Scientist: The target is a CorA family divalent cation transporter from Burkholderiaceae, possibly just one domain of it: MDLIVQTYGADTSGMVCGFRFTPGGAGAMLDAEAAAAWPRTCRARDASAADDFVWLHFNLAHGASERWMRTHLGLPDSFFAFLHEGSRSTRIEQEDGALRAIVNDVMFNLELTPSEIATLFVHVERRIMVTARMKPLRSVDTLRACVRDGERFRSPAELLVHLLRDQADLLIQ

The starting design is a 75-residue minibinder: MSEEEEEEAEILERLAEYRVKAIREADNVLSALVAFIKFIKAFEEHFAERDRDLYKIVKPAFTRVAEELEERLNE

This is the structural model for those sequences.
Amino acid sequence: MDLIVQTYGADTSGMVCGFRFTPGGAGAMLDAEAAAAWPRTCRARDASAADDFVWLHFNLAHGASERWMRTHLGLPDSFFAFLHEGSRSTRIEQEDGALRAIVNDVMFNLELTPSEIATLFVHVERRIMVTARMKPLRSVDTLRACVRDGERFRSPAELLVHLLRDQADLLIQ
Amino acid sequence: MSEEEEEEAEILERLAEYRVKAIREADNVLSALVAFIKFIKAFEEHFAERDRDLYKIVKPAFTRVAEELEERLNE
């Protein structure tokens, strides 16, 4: 049992899922190796000719995920400062064409003790959305399902809108 | 609707109106997303404990703000 998981499902990246999109097209599965190459892929192409983008989602409870993101994705130190601060409330920063946010999952209050808050950490740029969480989030699982079912997205911003709107819908049922 | 519900509806309506306008007037998509997340933040600050009895006023407000963001993405 343990050996089989280590052989087939062992994830040294902490990446829960990855997808690559052509704008307006369906997402295709992207494994951790391809995801690690994405910054180089972006630098190798004319930005005006290559508008593909990726969504990478990480499990922060996995001990390797922060190091993997630091090593491979070129995310700014301020994103990792967000991860380490945690948050009692939603926060947002915009810098140099990038958006970073901590968004608390208000729907978790339906099941939670007052001391437990579900949190989504987000970094968005033109060609990449990175999301990270400690606990599984229904909004993320819903977006994963939509992508696997062929729903089309035009940009990382549209993916983030889907996540945020789904949270709001669950809040108001 | 009770007087408390009417007051909360007015507050939420004003928050949504402000954010719809901010999203519409944003310089770019990232700024529009910032405005939307600020709406979520304002909601948290004003409704720290969720009250399911507010469903009838919360859903329309979030829908308006989300629709404006979606329209902005299509521009």
């Amino acid at each position: 049992m343990d050996l089989i998981v280590q052989t087939y499902g062992a994830d040294t990246s902490g990446m829960v899922c990855g997808f690559r999109f052509t704008p307006g097209g369906a997402g295709a599965m992207l494994d951790a190796e391809a995801a690690a190459a994405w910054p180089r892929t972006c630098r190798a192409r004319d930005a005006s000719a290559a508008d593909d983008f990726v969504w990478l989602h990480f499990n922060l409870a996995h001990g390797a995920s922060e190091r993997w993101m630091r090593t491979h994705l070129g995310l700014p130190d301020s994103f990792f400062a967000f991860l380490h601060e945690g948050s009692r409330s939603t926060r947002i920063e915009q810098e140099d064409g990038a958006l970073r946010a901590i968004v608390n999952d208000v729907m978790f209050n339906l099941e939670l003790t007052p001391s437990e808050i579900a949190t989504l950490f987000v970094h968005v740029e033109r060609r990449i959305m990175v999301t990270a969480r400690m606990k599984p989030l229904r909004s993320v699982d819903t977006l994963r399902a939509c992508v696997r079912d062929g729903e089309r997205f035009r940009s990382p911003a549209e993916l983030l809108v889907h996540l945020l709107r789904d949270q709001a819908d669950l809040l108001i049922q | 609707m009770s007087e408390e519900e009417e007051e909360e509806a007015e507050i939420l309506e004003r928050l949504a109106e402000y954010r719809v306008k901010a999203i519409r007037e944003a310089d770019n998509v990232l700024s529009a997303l910032v405005a939307f997340i600020k709406f979520i933040k304002a909601f948290e600050e004003h409704f720290a404990e969720r009250d399911r009895d507010l469903y009838k006023i919360v859903k329309p407000a979030f829908t308006r703000v989300a629709e404006e963001l979606e329209e902005r993405l299509n521009e």

What does the site look like?

Colleague: The target offers a helical stretch from Ala157 to Leu171, strands bearing Ile92, Leu99 and Val103, and loop residues such as Arg154 and Ile172. Every structure here is computed, and every effect on binding is a judgment drawn from a predicted interface, with nothing measured.

Scientist: We begin with I37L/N74R, in the binder's second and third helices. What happens?

Colleague: The design is predicted to bind more tightly and becomes the reference, our best so far. The start has no reliable placement, whereas Leu37 now nestles against the target's Ile92, Leu99 and Leu164, a natural hydrophobic match. Arg74 lies against the target's Arg154 despite their like charges. Neither edit can be credited alone.

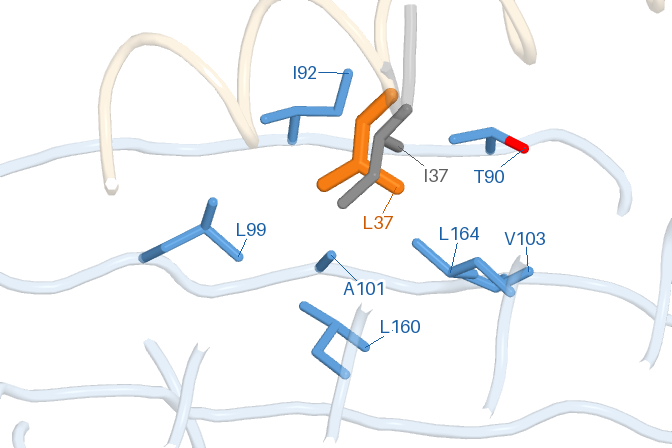
I37L near the target's Ile92, Leu99 and Leu164, with the old side chain gray, the new one orange and target residues blue. Throughout, dashed lines are the polar contacts of just the one model drawn; the text follows the consensus of the predictions, so the two can differ.

Scientist: What about Y55W/F62Y/E70K, all in the third helix?

Colleague: Predicted affinity decreases, and the placement becomes uncertain. In the reference, Tyr55 touches the target's Leu110, Phe62 covers its Ala168, and Glu70 forms a salt bridge with its Arg165. Lysine might repel that arginine, and tyrosine brings a hydroxyl to a nonpolar spot, but the effects can't be separated.

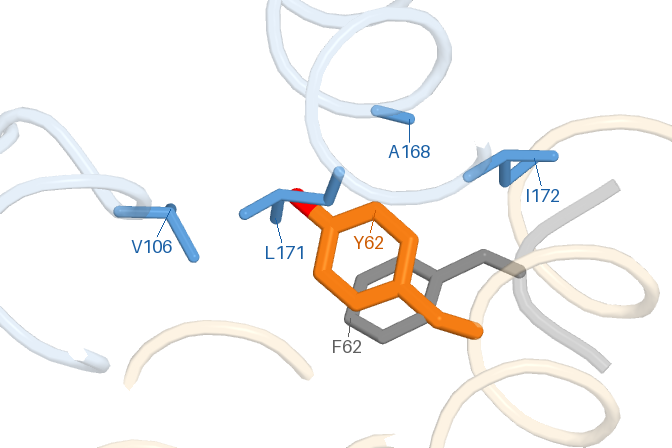
F62Y beside the target's Ala168, Leu171 and Ile172.

Scientist: And L37F/Y55D/K56T/E70D, across the second and third helices?

Colleague: That is expected to be a weaker binder, with no dependable arrangement. Phenylalanine may be too bulky for Leu37's place by the target's Ile92 and Leu164. Aspartate also replaces the ring that meets the target's Leu110 and shortens the acid reaching its Arg165. Binder Lys56 only grazes the target to begin with.

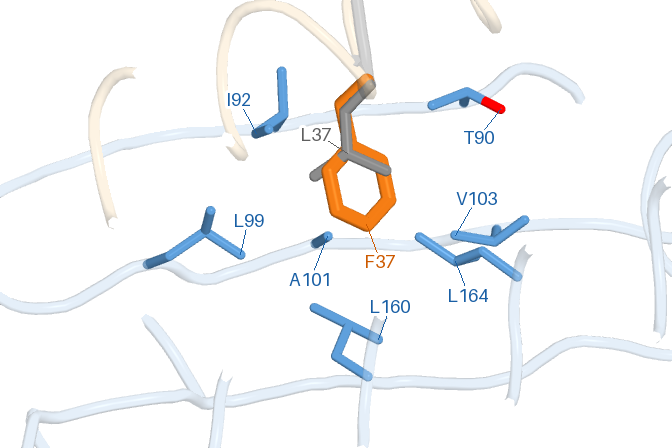
L37F among the target's Ile92, Leu99, Val103 and Leu164.

Scientist: How does K59R/R74L fare in the third helix?

Colleague: Predicted affinity is about level, so the reference stays. Arg59 rests on the target's Ile172 just as lysine does. Leu74 removes the like-charge pairing with the target's Arg154 but hardly reaches it, perhaps trading repulsion for lost contact.

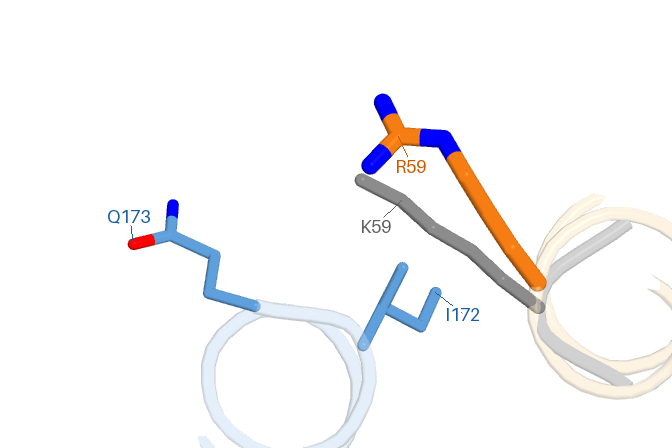
K59R next to the target's Ile172 and Gln173.

Scientist: Next is L33M/K38D/E44V/E49R, in the second helix and the following loop.

Colleague: It is computed to be unfavorable, and the binder has no clear position. The reference's Leu33 sits among the target's Leu99, Ala157 and Leu160, where a longer methionine may fit poorly. Valine can't make Glu44's hydrogen bonds to the target's Thr90. Binder Lys38 and Glu49 have little or no contact to lose.

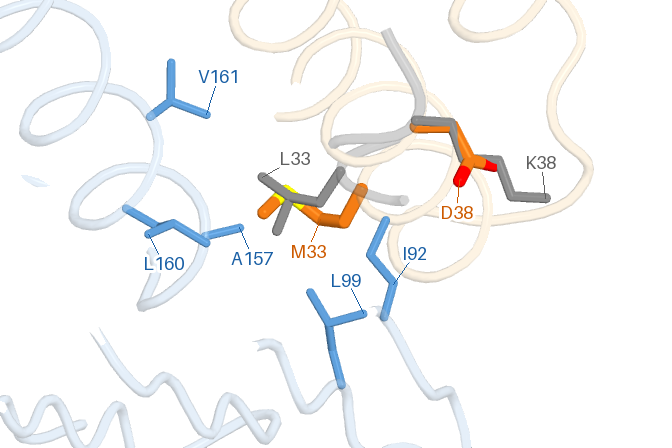
L33M and K38D, with the target's Ile92, Leu99, Ala157 and Leu160.

Scientist: What does K59R/F62T do?

Colleague: The binder is predicted to bind more weakly, without a trustworthy placement. Since K59R appears in a neutral round, suspicion falls on Thr62, which puts a small polar group where phenylalanine covers the target's Ala168.

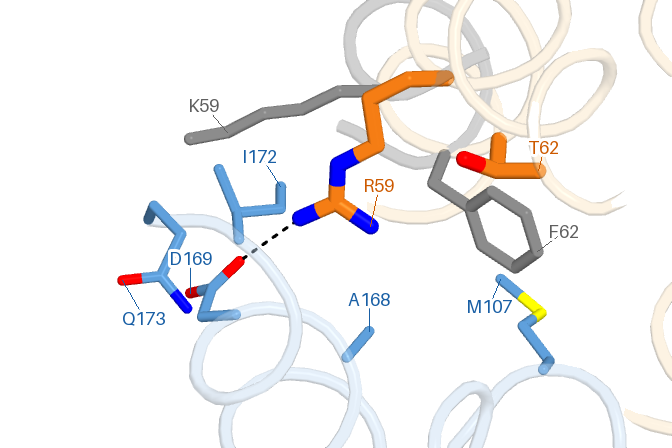
K59R and F62T near the target's Ala168, Asp169 and Ile172.

Scientist: And Y55Q/K59R/F62V/L69A, along that same helix?

Colleague: Binding is computed to be much the same, and nothing is kept. Gln55 meets the target's Ile172 instead of Leu110, Arg59 forms a salt bridge with its Asp169, and Ala69 still touches its Val161. Other contacts come and go. Val62 stays on the target's Ala168, and valine is close to threonine in shape, so polarity may be the earlier problem.

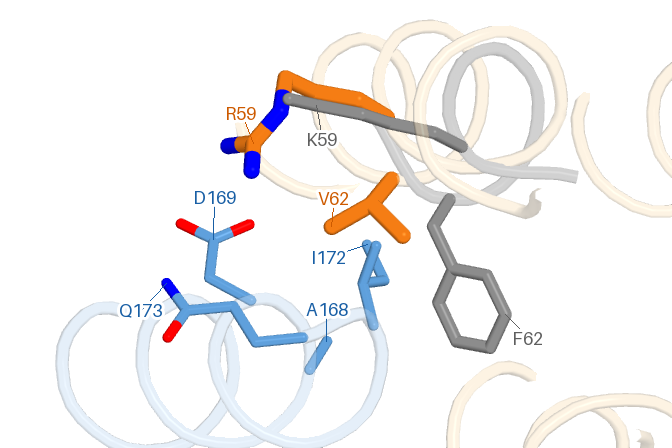
F62V and K59R with the target's Ala168, Asp169 and Ile172.

Scientist: What follows from R52V/Y55A, early in the third helix?

Colleague: Predicted affinity hardly moves, leaving the reference in place. Both smaller side chains let go of the target's Leu110, while binder Phe43 picks it up. The original contacts seem replaceable.

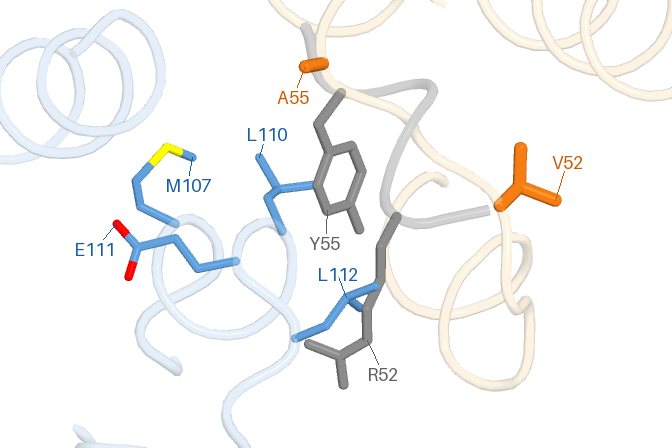
Y55A and R52V near the target's Met107 and Leu110.

Scientist: In the second helix, how about L30Y/V34A/L37I/K38L?

Colleague: This is expected to be a stronger binder, and all four edits carry forward. Leu30 touches the target's Gly97 and Ala98, while Tyr30 extends to its Leu99, Val124 and Glu125 and hydrogen bonds to its Arg126 backbone. Ala34 keeps valine's partners. Ile37 holds the target's Ile92 and trades Leu99 and Leu164 for Val103, and Leu38 settles on that same Ile92, which lysine only brushes. Broader nonpolar coverage of the strands plausibly helps.

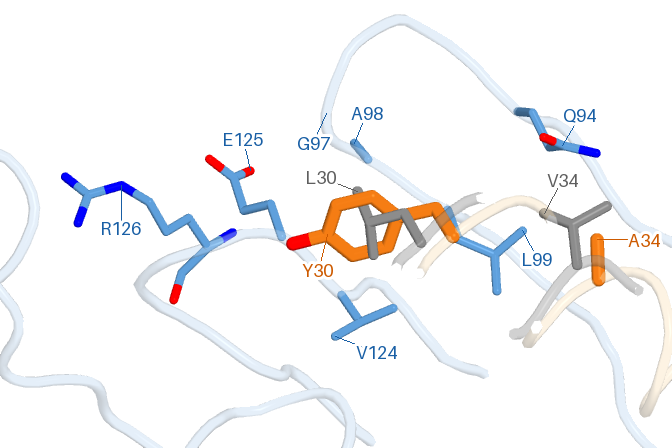
L30Y and V34A by the target's Gln94, Gly97, Leu99 and Arg126.

Scientist: Now V29I/F62V, in the second and third helices?

Colleague: Predicted affinity increases, giving a new reference. Ile29 skims the target's Ala157, as valine does. Val62 retains the target's Ala168 but gives up phenylalanine's contact with Met107. The binder shifts, bringing its Phe36, Ile37 and Val58 against the target's Arg165, Leu164 and Ile172, respectively. The smaller valine may permit that, though the edit isn't isolated.

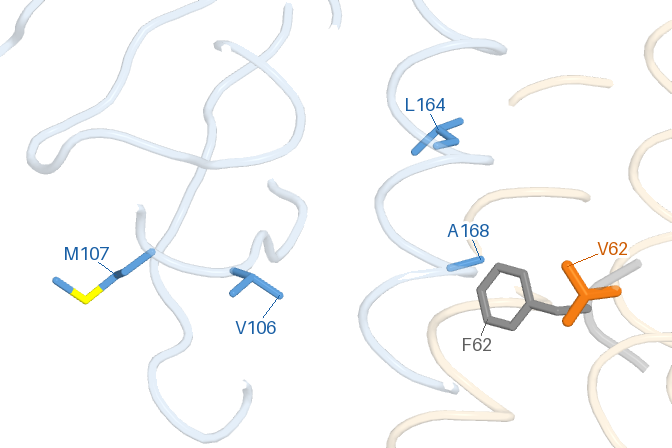
F62V with the target's Met107, Leu164 and Ala168.

Scientist: What comes of L33V/E45P/Y55R/T63H, in the same two helices?

Colleague: The set is computed to be favorable and is kept. Val33 holds the target's Leu99 and Leu160 while releasing Ala157. Like tyrosine, Arg55 touches the target's Ile172, but it adds hydrogen bonds to the backbone there and at Gln173, a good role for a long donor. His63 just reaches the target's Asp169 and Ile172, unlike threonine, and position 45 stays out of contact. Binder Tyr30 loses its hydrogen bond, so that seems dispensable.

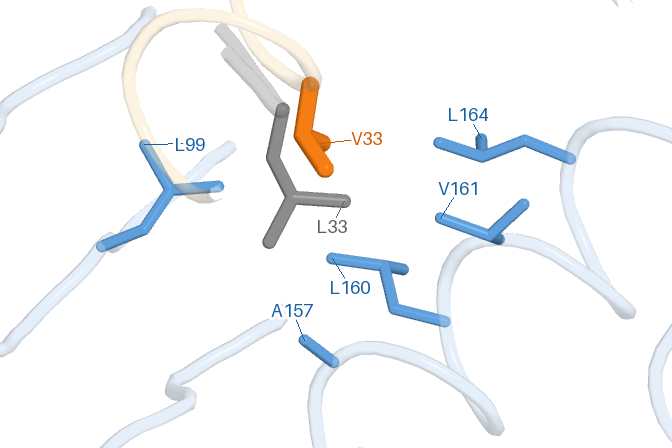
L33V among the target's Leu99, Ala157 and Leu160.

Scientist: And E44H/R55D/V62I/L69K?

Colleague: It is predicted to bind far more weakly, with no convincing placement. Aspartate can't donate Arg55's hydrogen bonds, and Lys69 puts a charge where leucine meets the target's Val161. Ile62 adds bulk near the target's Ile172, while the replaced Glu44 only skirts its Asn104 and Val106. Several causes are possible.

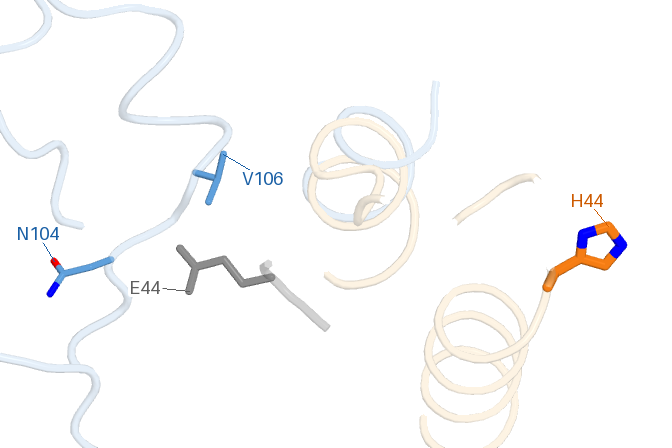
E44H, laid onto the earlier design's pose, near the target's Asn104 and Val106.

Scientist: What about S31T/V33Y/E70Q, again in the second and third helices?

Colleague: Predicted affinity drops sharply, and the binder's position is unresolved. Tyrosine may overfill Val33's space against the target's Leu99 and Leu160. Thr31 could disturb serine's hydrogen bond to the target's Gln94, and neutral Gln70 can't keep the salt bridge with its Arg165.

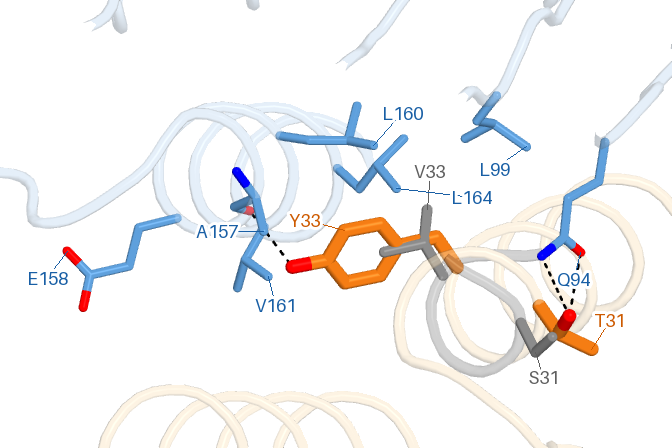
V33Y and S31T with the target's Gln94, Leu99 and Leu160.

Scientist: How does I29P/F36L/E70T turn out, in those helices?

Colleague: It is predicted to bind more tightly and takes over as the reference. Pro29 leaves the target's Ala157, and Leu36 preserves phenylalanine's contact with its Leu164, now joined by binder Ile40. Thr70 touches the target's Glu158 and gives up the Arg165 salt bridge, so that bridge isn't essential here. The smaller side chains may let the helices settle better, but the contacts don't clearly explain the gain.

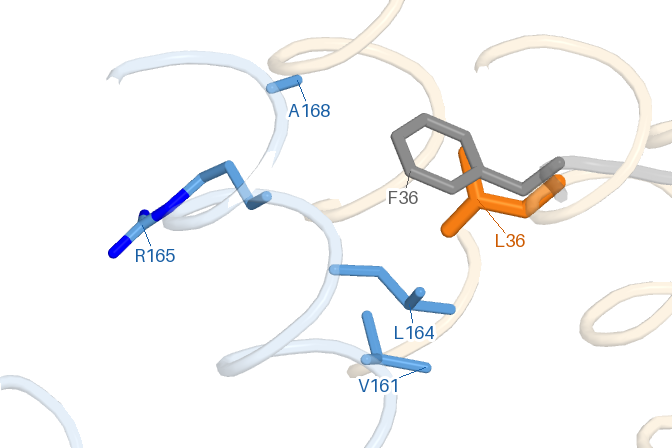
F36L beside the target's Val161, Leu164 and Arg165.

Scientist: And E4R/I37F/I57V/P60E, spread over all three helices?

Colleague: That is expected to be a much weaker binder. Positions 4, 57 and 60 make no lasting target contact before or after, though they could affect the fold. Phe37 keeps isoleucine's partners and adds the target's Thr90 and Arg91, yet binder Leu38 loses the target's Ile92, and Lys59 loses its hydrogen bond to the target's Ile172 backbone. The ring may wedge the surfaces apart, consistent with the earlier Phe37 variant.

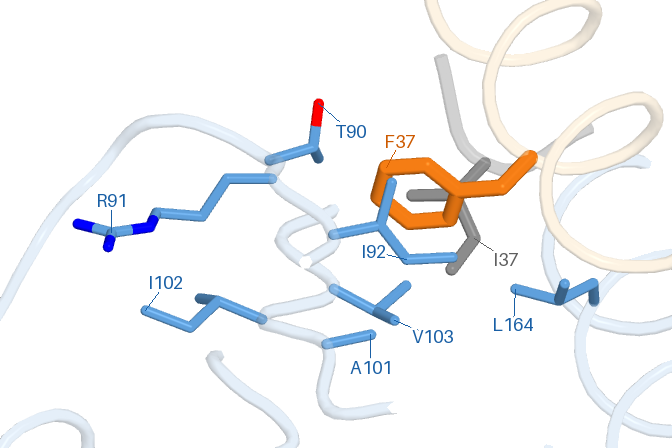
I37F among the target's Thr90, Arg91, Ile92, Val103 and Leu164.

Scientist: Which design is best overall?

Colleague: The reference reached with I29P/F36L/E70T, which has a confident interface and is predicted to bind far more tightly than the start: MSEEEEEEAEILERLAEYRVKAIREADNPYSAVAALILFIKAFEPHFAERDRDLRKIVKPAVHRVAEELTERLRE

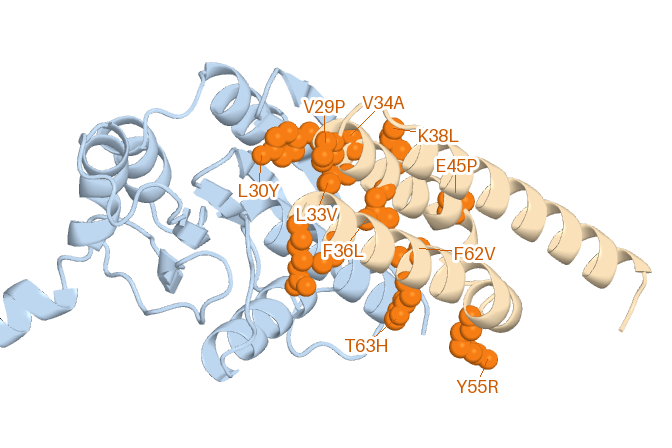
The final complex, with the target pale blue, the binder pale orange and side chains that differ from the start as orange spheres.

Scientist: So what does this target want from a binder?

Colleague: The predictions favor modest aliphatic side chains on two helices. On the second, Val33, Leu36, Ile37, Leu38 and Ile40 cover the target's hydrophobic patch around Ile92, Leu99, Val103, Leu160 and Leu164, with Tyr30 at the edge and Phe47 farther along on the target's Leu171 and Ile172. On the third, Val58, Val62, Leu69 and Leu73 follow the target's surface from Ile172 back to Ala157.

Polar groups suit the rim. Binder Ser31, Lys41 and His63 hydrogen bond to the target's Gln94, Thr90 and Asp169, respectively. Binder Arg55 and Lys59 reach the target's backbone at Gln173 and Ile172, and Arg74 pairs with its Glu158.

The predictions lean against longer or bulkier residues at binder position 33, phenylalanine at 37, aspartate at 55, hydroxyls at 62 and lysine at 69. Each comes with other edits, so these cautions remain inferences.